# Side-chain changes in a minibinder against a bacterial acetyltransferase

Target, a bacterial acetyltransferase: MSNSGGAPGRFEVLGENGFVVSDDAARIDMEVVHGYLTQSYWSAGISRAMVERACRHSLVLGVYSAEGAQVGFARVVTDRATFAYLCDVFVLESHRGKGLSKWLMEVLLAHPDLQGLRRFSLVTKDAHGLYAQYGFTPLKNPGGYMERHDPDVYRRT

Starting binder: GEVTEEELEEAVRKEEDFDEIADLFERAFRQLLKAKSAEIRREVREARRLFRIFAELVRALGGKSDFLRRYFRKQLRVQLKYVKRLLRKKRAE

Modelled complex:
């Protein structure tokens, strides 16, 4: 029996000046997200189909202006129980300097499915100061981490 | 009587019981839904929807950590600012 007949099934948060963060995957504007990611240093050349697939298997958050335009994004790879990996975070250049990246992190860390995780990790080139504000630290045991890396994966066709 | 901006501000500032605060916000939303402007009523319905999502989160997670307590306190003030703006719009109608 569902006692949540009138309860919302989504995570959505009102911000200043009518901005909203939402985890509704159907609301993601793929022109915005793919357009940004395929030009980014970490996903250069990624296809739209790959971005769509990645979003289907992740927790995604969109940042929306009062007019409804998507101006930011975050993607979390997670089992929603033990582990999360934050990736593909951005705010469009036209909307930087408004505190939206910091706010997106606060909202993300308040997401009900991201509570109680043993480990929440990320990799960043130059945003260490932002993430440190929220308790992210350098790895305590970096020598225990291993990877198989294919830097050319998105360039092969 | 009608719910005022000062009543809402006072309840939030005094950190009254959350269920009492939420009841006051719901009373304010019901009052605002009587606005003559369809645009105001649409804004109010969206504000109410977002507040209910927020309230469910407070009830589920409100005591879990210092981070969440600070987060919900800040978020409640965002909700308050939005409802106060809507109350002003209705008065100017």
């Amino acid at each position: 029996m569902s006692n949540s007949g009138g309860a919302p099934g989504r995570f959505e948060v009102l911000g200043e000046n009518g901005f909203v963060v939402s985890d509704d995957a159907a609301r993601i504007d793929m022109e915005v997200v793919h357009g940004y990611l395929t030009q980014s240093y970490w996903s250069a050349g990624i296809s739209r189909a790959m971005v769509e697939r990645a979003c289907r298997h992740s927790l995604v958050l969109g940042v929306y202006s009062a007019e409804g335009a998507q101006v930011g994004f975050a993607r979390v790879v997670t089992d929603r129980a033990t582990f999360a990996y934050l990736c593909d975070v951005f705010v469009l250049e036209s909307h930087r300097g408004k505190g939206l990246s910091k706010w997106l992190m606060e909202v993300l860390l308040a997401h009900p499915d991201l509570q109680g995780l043993r480990r929440f990790s990320l990799v960043t080139k130059d945003a260490h100061g932002l993430y440190a504000q929220y308790g992210f630290t350098p790895l305590k045991n970096p020598g225990g981490y291993m990877e198989r890396h294919d830097p050319d994966v998105y360039r092969r066709t | 009587g009608e719910v005022t901006e000062e009543e809402l501000e006072e309840a939030v500032r005094k950190e009254e019981d959350f269920d009492e605060i939420a009841d006051l916000f719901e009373r304010a939303f019901r009052q605002l839904l009587k606005a003559k402007s369809a645009e105001i009523r649409r804004e109010v319905r969206e504000a109410r929807r977002l507040f209910r999502i927020f309230a469910e989160l407070v009830r589920a997670l409100g005591g879990k950590s210092d981070f969440l307590r600070r987060y919900f306190r800040k978020q409640l003030r965002v909700q308050l600012k939005y409802v106060k703006r809507l109350l002003r719009k209705k008065r100017a109608e």

Every structure and binding outcome described here was computed rather than measured.

1. The first design changed binder Glu56, Phe67 and Lys74 to Val. Glu56 had touched target Pro8, Phe67 had rested on the target helix at Glu106, Leu109 and Ala110, and Lys74 had formed a salt bridge with that Glu106. Predicted affinity decreased sharply, and the starting binder remained the baseline, the design to build on and beat. No reliable bound arrangement emerged. Valine probably lacked the reach and charge needed, though no single change could be blamed.

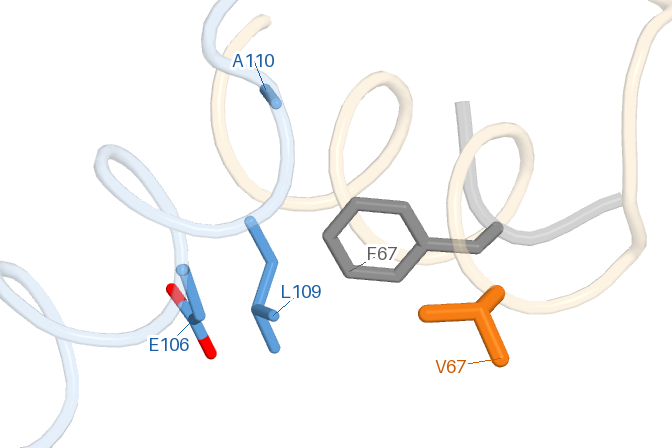
Binder Phe67 to Val beside target Glu106, Leu109 and Ala110, with the old side chain gray, the new one orange and target residues blue. The close-ups each come from a single predicted structure, whose polar contacts are dashed; some don't hold up in repeat predictions, and the text doesn't count them.

2. Binder Leu50 to Ala was paired with Phe67 to Trp. Leu50 had lain against target strand residues Glu12 and Leu14, and Phe67 against the target helix. The design ranked far lower and was dropped. It could not be placed on the target with confidence. Alanine may have left a gap, or tryptophan may have been too bulky.

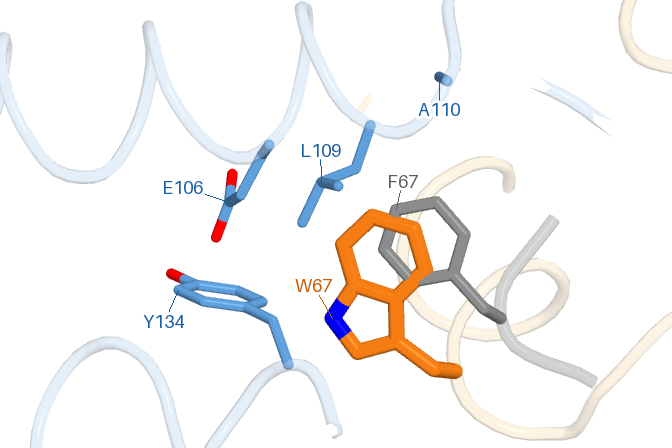
Binder Phe67 to Trp, with target Glu106, Leu109, Ala110 and Tyr134.

3. Gly63 to Met altered a binder loop with no lasting target contact, while Phe67 to Leu replaced the ring on the target helix. The modelled interaction got much weaker, and neither change was kept. Leu67 reached only target Leu109, and Met63 found no partner. Reduced coverage of the helix, or the loss of a flexible glycine, could have been responsible.

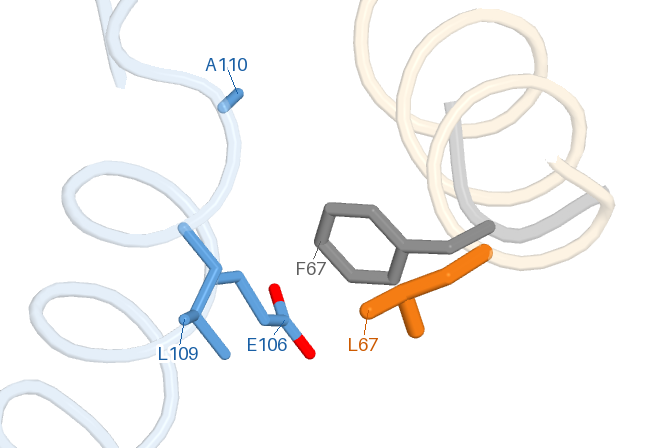
Binder Phe67 to Leu, with target Glu106, Leu109 and Ala110.

4. This design combined binder Leu57 to Phe, Tyr71 to Trp and Gln75 to Arg. Leu57 had touched target Phe11 and Pro112, Tyr71 had covered target Glu106, Val107 and Ala110, and Gln75 had hydrogen-bonded to the backbone of target Leu14. The set was predicted to weaken binding greatly and was discarded. Both new rings reached additional residues, but Arg75 lost the hydrogen bond, and binder Arg49 came near the like-charged target Arg27. The added bulk may have shifted the fit.

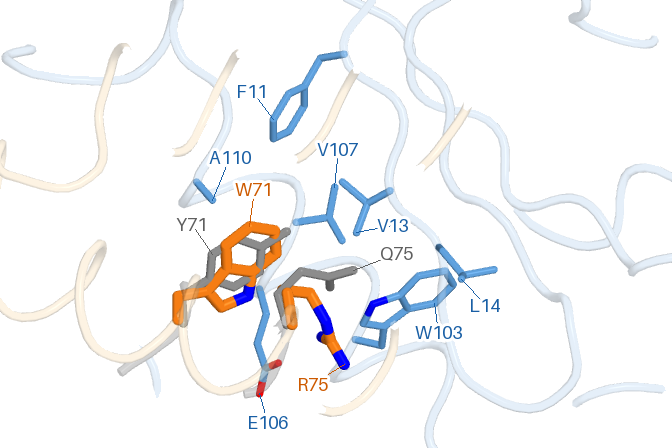
Binder Tyr71 to Trp and Gln75 to Arg, with target Val13, Leu14, Trp103, Glu106 and Val107.

5. Binder Arg49 to Gln came with Tyr71 to Leu. Arg49 had formed a salt bridge with target Glu12 while lying near target Arg10, and Tyr71 had sat on the target helix. The result was expected to be a far weaker binder, so the baseline stood. No dependable complex was obtained, perhaps because the salt bridge, the ring or both had helped position the binder.

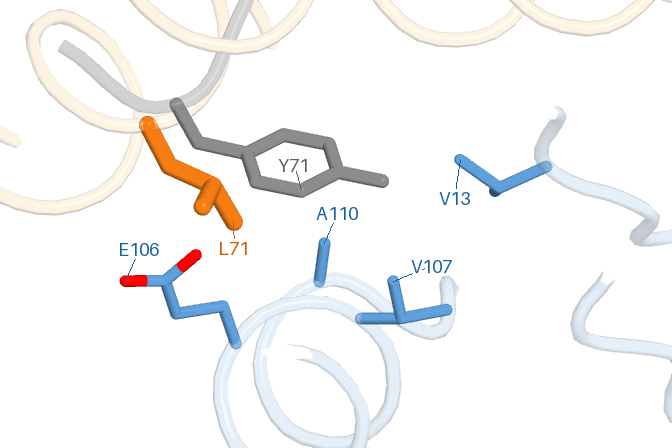
Binder Tyr71 to Leu, with target Val13, Glu106, Val107 and Ala110.

6. The binder changes were Ala11 to Phe, Lys14 to Arg and Glu56 to Arg. Only Glu56 had touched the target, at Pro8. Predicted affinity was essentially unchanged, and the baseline was retained. Arg56 hydrogen-bonded to the backbone of target Pro8 and Arg10, while binder Leu61 lost target Gln115. Hydrogen bonds to a loop may have added little because water competes for them.

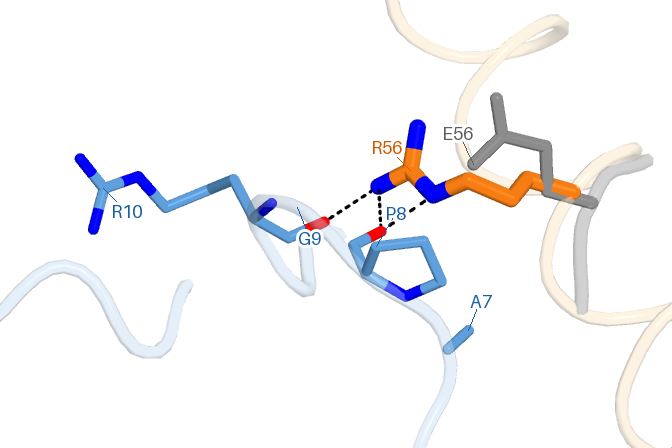
Binder Glu56 to Arg, with target Ala7, Pro8, Gly9 and Arg10.

7. Binder Leu57 to Gln was tried with Tyr71 to Phe. Leu57 had met target Phe11 and Pro112, and Tyr71 target Glu106, Val107 and Ala110. Predicted affinity increased, and this design became the baseline. Gln57 kept the same partners, Phe71 added target Val13, and binder Glu46 no longer lay near the like-charged target Glu12. Removing the hydroxyl plausibly suited a largely nonpolar patch, although neither change was tested alone.

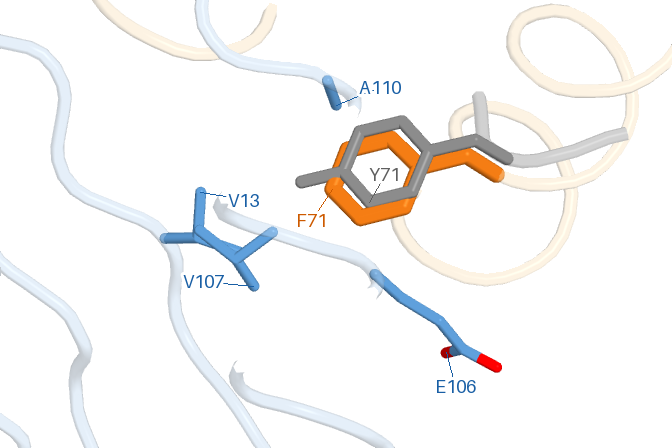
Binder Tyr71 to Phe, with target Val13, Glu106, Val107 and Ala110.

8. Next came binder Ile53 to His and Val78 to Tyr. Ile53 had leaned on target Glu12, and Val78 on target Leu14 and Gly15. The pair ranked far lower and was set aside. His53 hydrogen-bonded to the target backbone from Arg10 to Glu12, but Tyr78 left target Leu14, and binder Lys81 lost its salt bridge with target Glu16. Contacts with target Pro112 and Gln115 also disappeared, suggesting that the new bonds came at the expense of the wider fit.

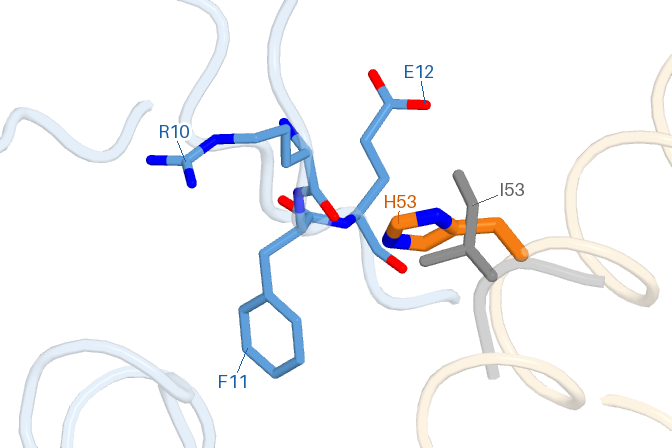
Binder Ile53 to His, with target Arg10, Phe11 and Glu12.

9. This design carried binder Glu7 to Asp, Phe67 to Leu and Arg77 to Tyr. Of these positions, only Phe67 had engaged the target, along its helix. The modelled interaction got weaker, and the baseline stayed. Leu67 merely grazed target Leu109, and the other two made no lasting contact. As in design 3, losing the ring was a likely cause.

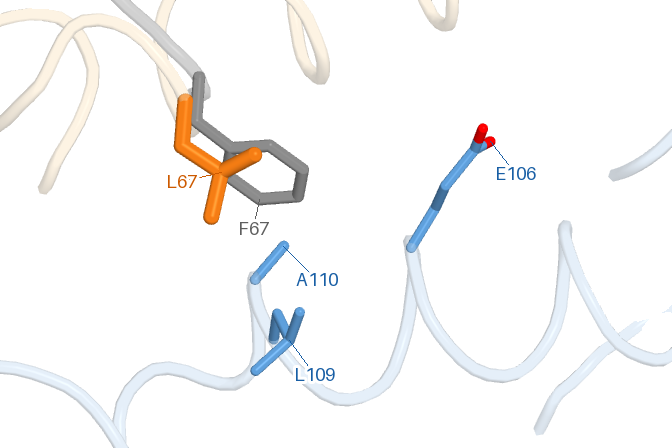
Binder Phe67 to Leu, with target Glu106, Leu109 and Ala110.

10. Binder Phe67 to Arg and Phe71 to Ser replaced the rings that together covered target Val13, Glu106, Val107, Leu109 and Ala110. Predicted affinity decreased steeply, and both changes were rejected. The binder had no well-defined position on the target. A charged side chain and a small polar one were presumably poor partners for this mostly hydrophobic surface.

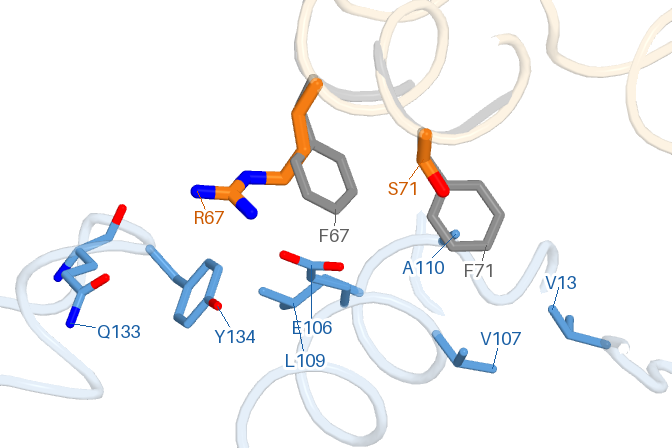
Binder Phe67 to Arg and Phe71 to Ser, overlaid on the baseline's pose, with target Val13, Glu106, Val107, Leu109 and Ala110.

11. Binder Ala47 to Leu, Gln79 to Phe and Tyr82 to Phe were made together. Ala47 had lacked a target partner, Gln79 had brushed target Leu14, and Tyr82 had rested against it. The trio was predicted to strengthen binding and was carried forward as the baseline. Both phenylalanines pressed against target Leu14, and Leu47 just reached it. Enclosing that leucine in nonpolar side chains probably helped, though the credit belonged to the set.

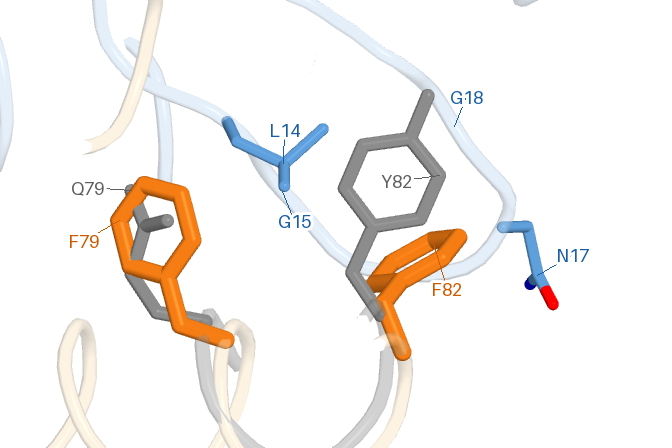
Binder Gln79 to Phe and Tyr82 to Phe, with target Leu14, Gly15, Asn17 and Gly18.

12. Binder Leu68 to Tyr accompanied Phe71 to Leu. Leu68 had touched target Ala110, and Phe71 had spanned target Val13 and the helix. This was expected to be a much weaker binder and was not kept. Tyr68 hydrogen-bonded to target Gln115 and the Leu109 backbone, but Leu71 held only target Glu106, and binder Phe67 slipped off target Ala110. The polar gains apparently could not offset the nonpolar losses.

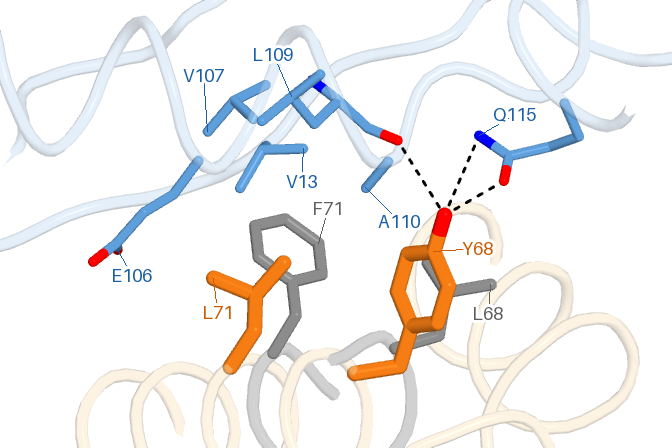
Binder Leu68 to Tyr and Phe71 to Leu, with target Val13, Glu106, Leu109, Ala110 and Gln115.

13. The changes were binder Phe67 to Ile and Leu68 to Gln. Both old residues had met target Ala110, with Phe67 also covering target Glu106 and Leu109. The design ranked far lower, leaving the baseline in place. Ile67 made no lasting contact, and Gln68 only skimmed target Gln115, so this end of the binder helix seemed to have lost its hydrophobic footing.

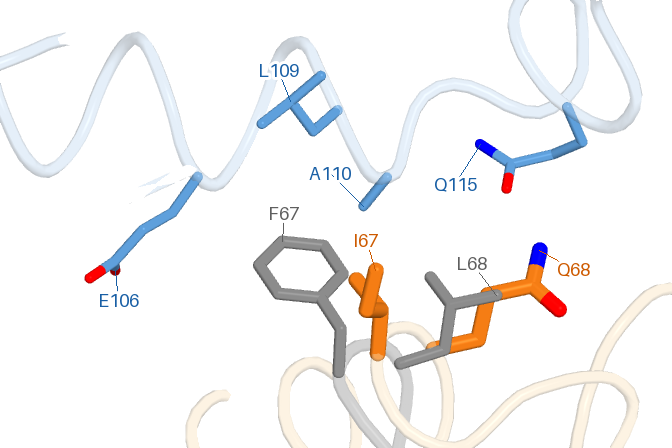
Binder Phe67 to Ile and Leu68 to Gln, with target Glu106, Leu109, Ala110 and Gln115.

14. Binder Gln57 to Leu was combined with Phe71 to Leu. Gln57 had touched target Phe11 and Pro112, and Phe71 target Val13 and the helix. Predicted affinity decreased, and the pair was dropped. Leu57 kept the same partners, whereas Leu71 again reached only target Glu106 and binder Phe67 again lost target Ala110. That pointed to position 71 as the likelier cause.

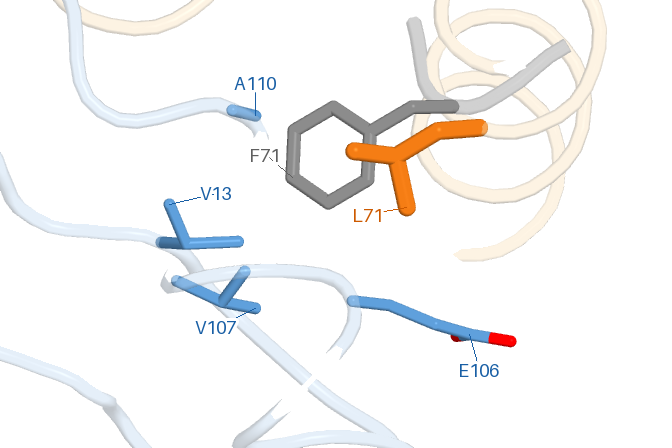
Binder Phe71 to Leu, with target Val13, Glu106, Val107 and Ala110.

15. This design changed binder Phe67 to Tyr, Val78 to Ile and Phe79 to Ile. Phe67 had lain on the target helix, Val78 on target Leu14 and Gly15, and Phe79 on that same leucine. The modelled interaction stayed about as strong, and the baseline was unchanged. Tyr67 kept target Leu109 and Ala110 and hydrogen-bonded to the Glu106 backbone. Ile78 retained its partners, while Ile79 only brushed target Leu14. The changes were either tolerated or may have offset one another.

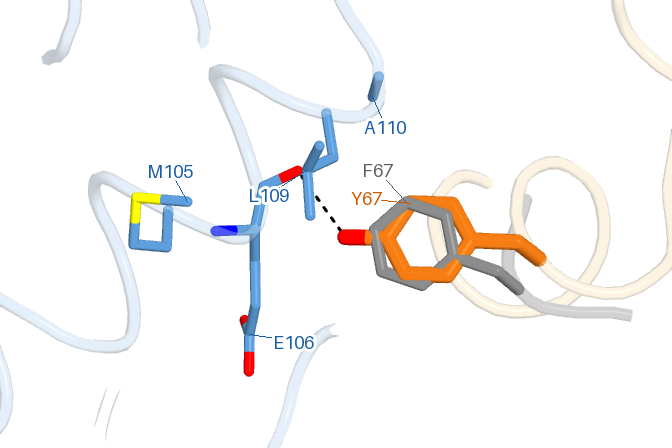
Binder Phe67 to Tyr, with target Met105, Glu106, Leu109 and Ala110.

16. Binder Leu50 to Pro and Phe82 to Tyr altered two residues that had flanked target Leu14. They were predicted to weaken binding and were not adopted. Tyr82 hydrogen-bonded to the backbone of target Gly15, Asn17 and Gly18, but Pro50 scarcely reached target Leu14, and binder Val78 lost it. Proline may also have distorted the binder helix.

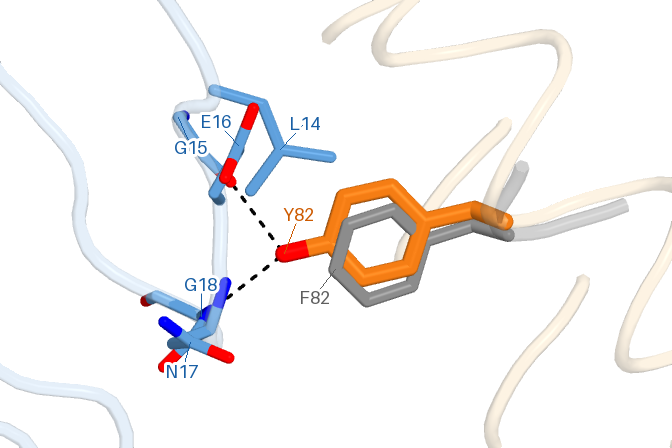
Binder Phe82 to Tyr, with target Leu14 through Gly18.

17. Binder Leu50 to Asn was joined by Phe67 to Tyr. Leu50 had touched target Leu14, and Phe67 the target helix. Predicted affinity decreased greatly, and the baseline held. Asn50 made only glancing contact with target Glu12 and Leu14, and its helix lost contacts with target Pro112 and Gln115. Because Tyr67 sat as it had in design 15, the polar residue at position 50 was the stronger suspect.

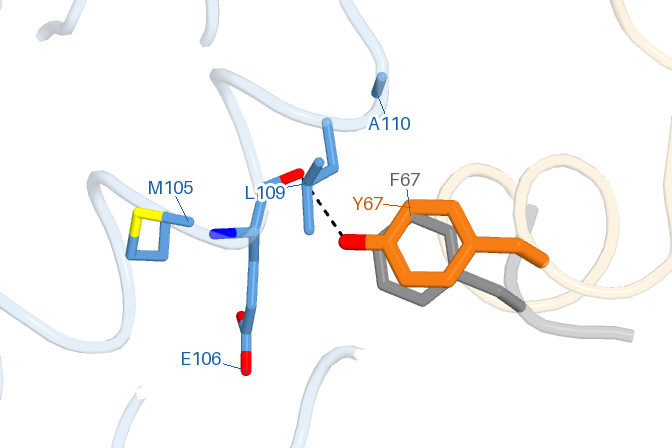
Binder Phe67 to Tyr, with target Met105, Glu106, Leu109 and Ala110.

Design 11 was the best overall and ranked far higher than the start. It carried Ala47 to Leu, Leu57 to Gln, Tyr71 to Phe, Gln79 to Phe and Tyr82 to Phe, and its interface was predicted with confidence.

Final binder: GEVTEEELEEAVRKEEDFDEIADLFERAFRQLLKAKSAEIRREVRELRRLFRIFAEQVRALGGKSDFLRRFFRKQLRVFLKFVKRLLRKKRAE

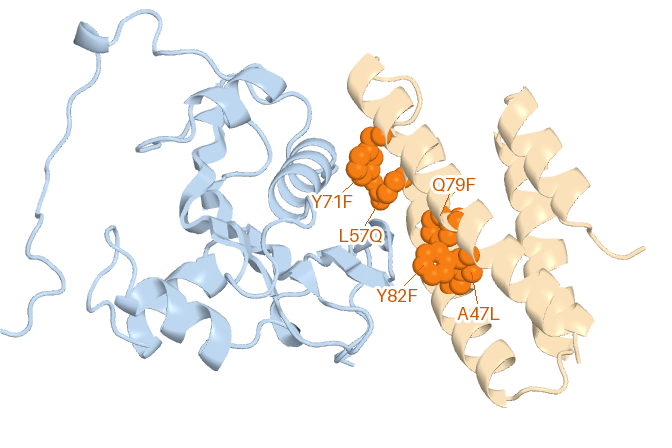
The final complex, with the target pale blue, the binder pale orange and side chains that differ from the start as orange spheres.

The predictions favored a binder that covered two hydrophobic areas. At the target helix and neighboring Val13, they preferred aromatic rings: Phe at binder position 71 and Phe, or possibly Tyr, at 67, supported by Leu68. Around target Leu14, they preferred nonpolar side chains, supplied by binder Leu50, Val78, Phe79 and Phe82. The best design also kept Ile53 against target Glu12, Gln57 and Leu61 against target Pro112, and salt bridges from Arg49, Lys74 and Lys81 to target Glu12, Glu106 and Glu16, respectively.

Although changes were only ever tested in groups, the predictions consistently disfavored designs that removed the ring at binder position 67 or 71, or put a small or polar residue or proline at 50. They also argued against trading nonpolar contact for extra hydrogen bonds.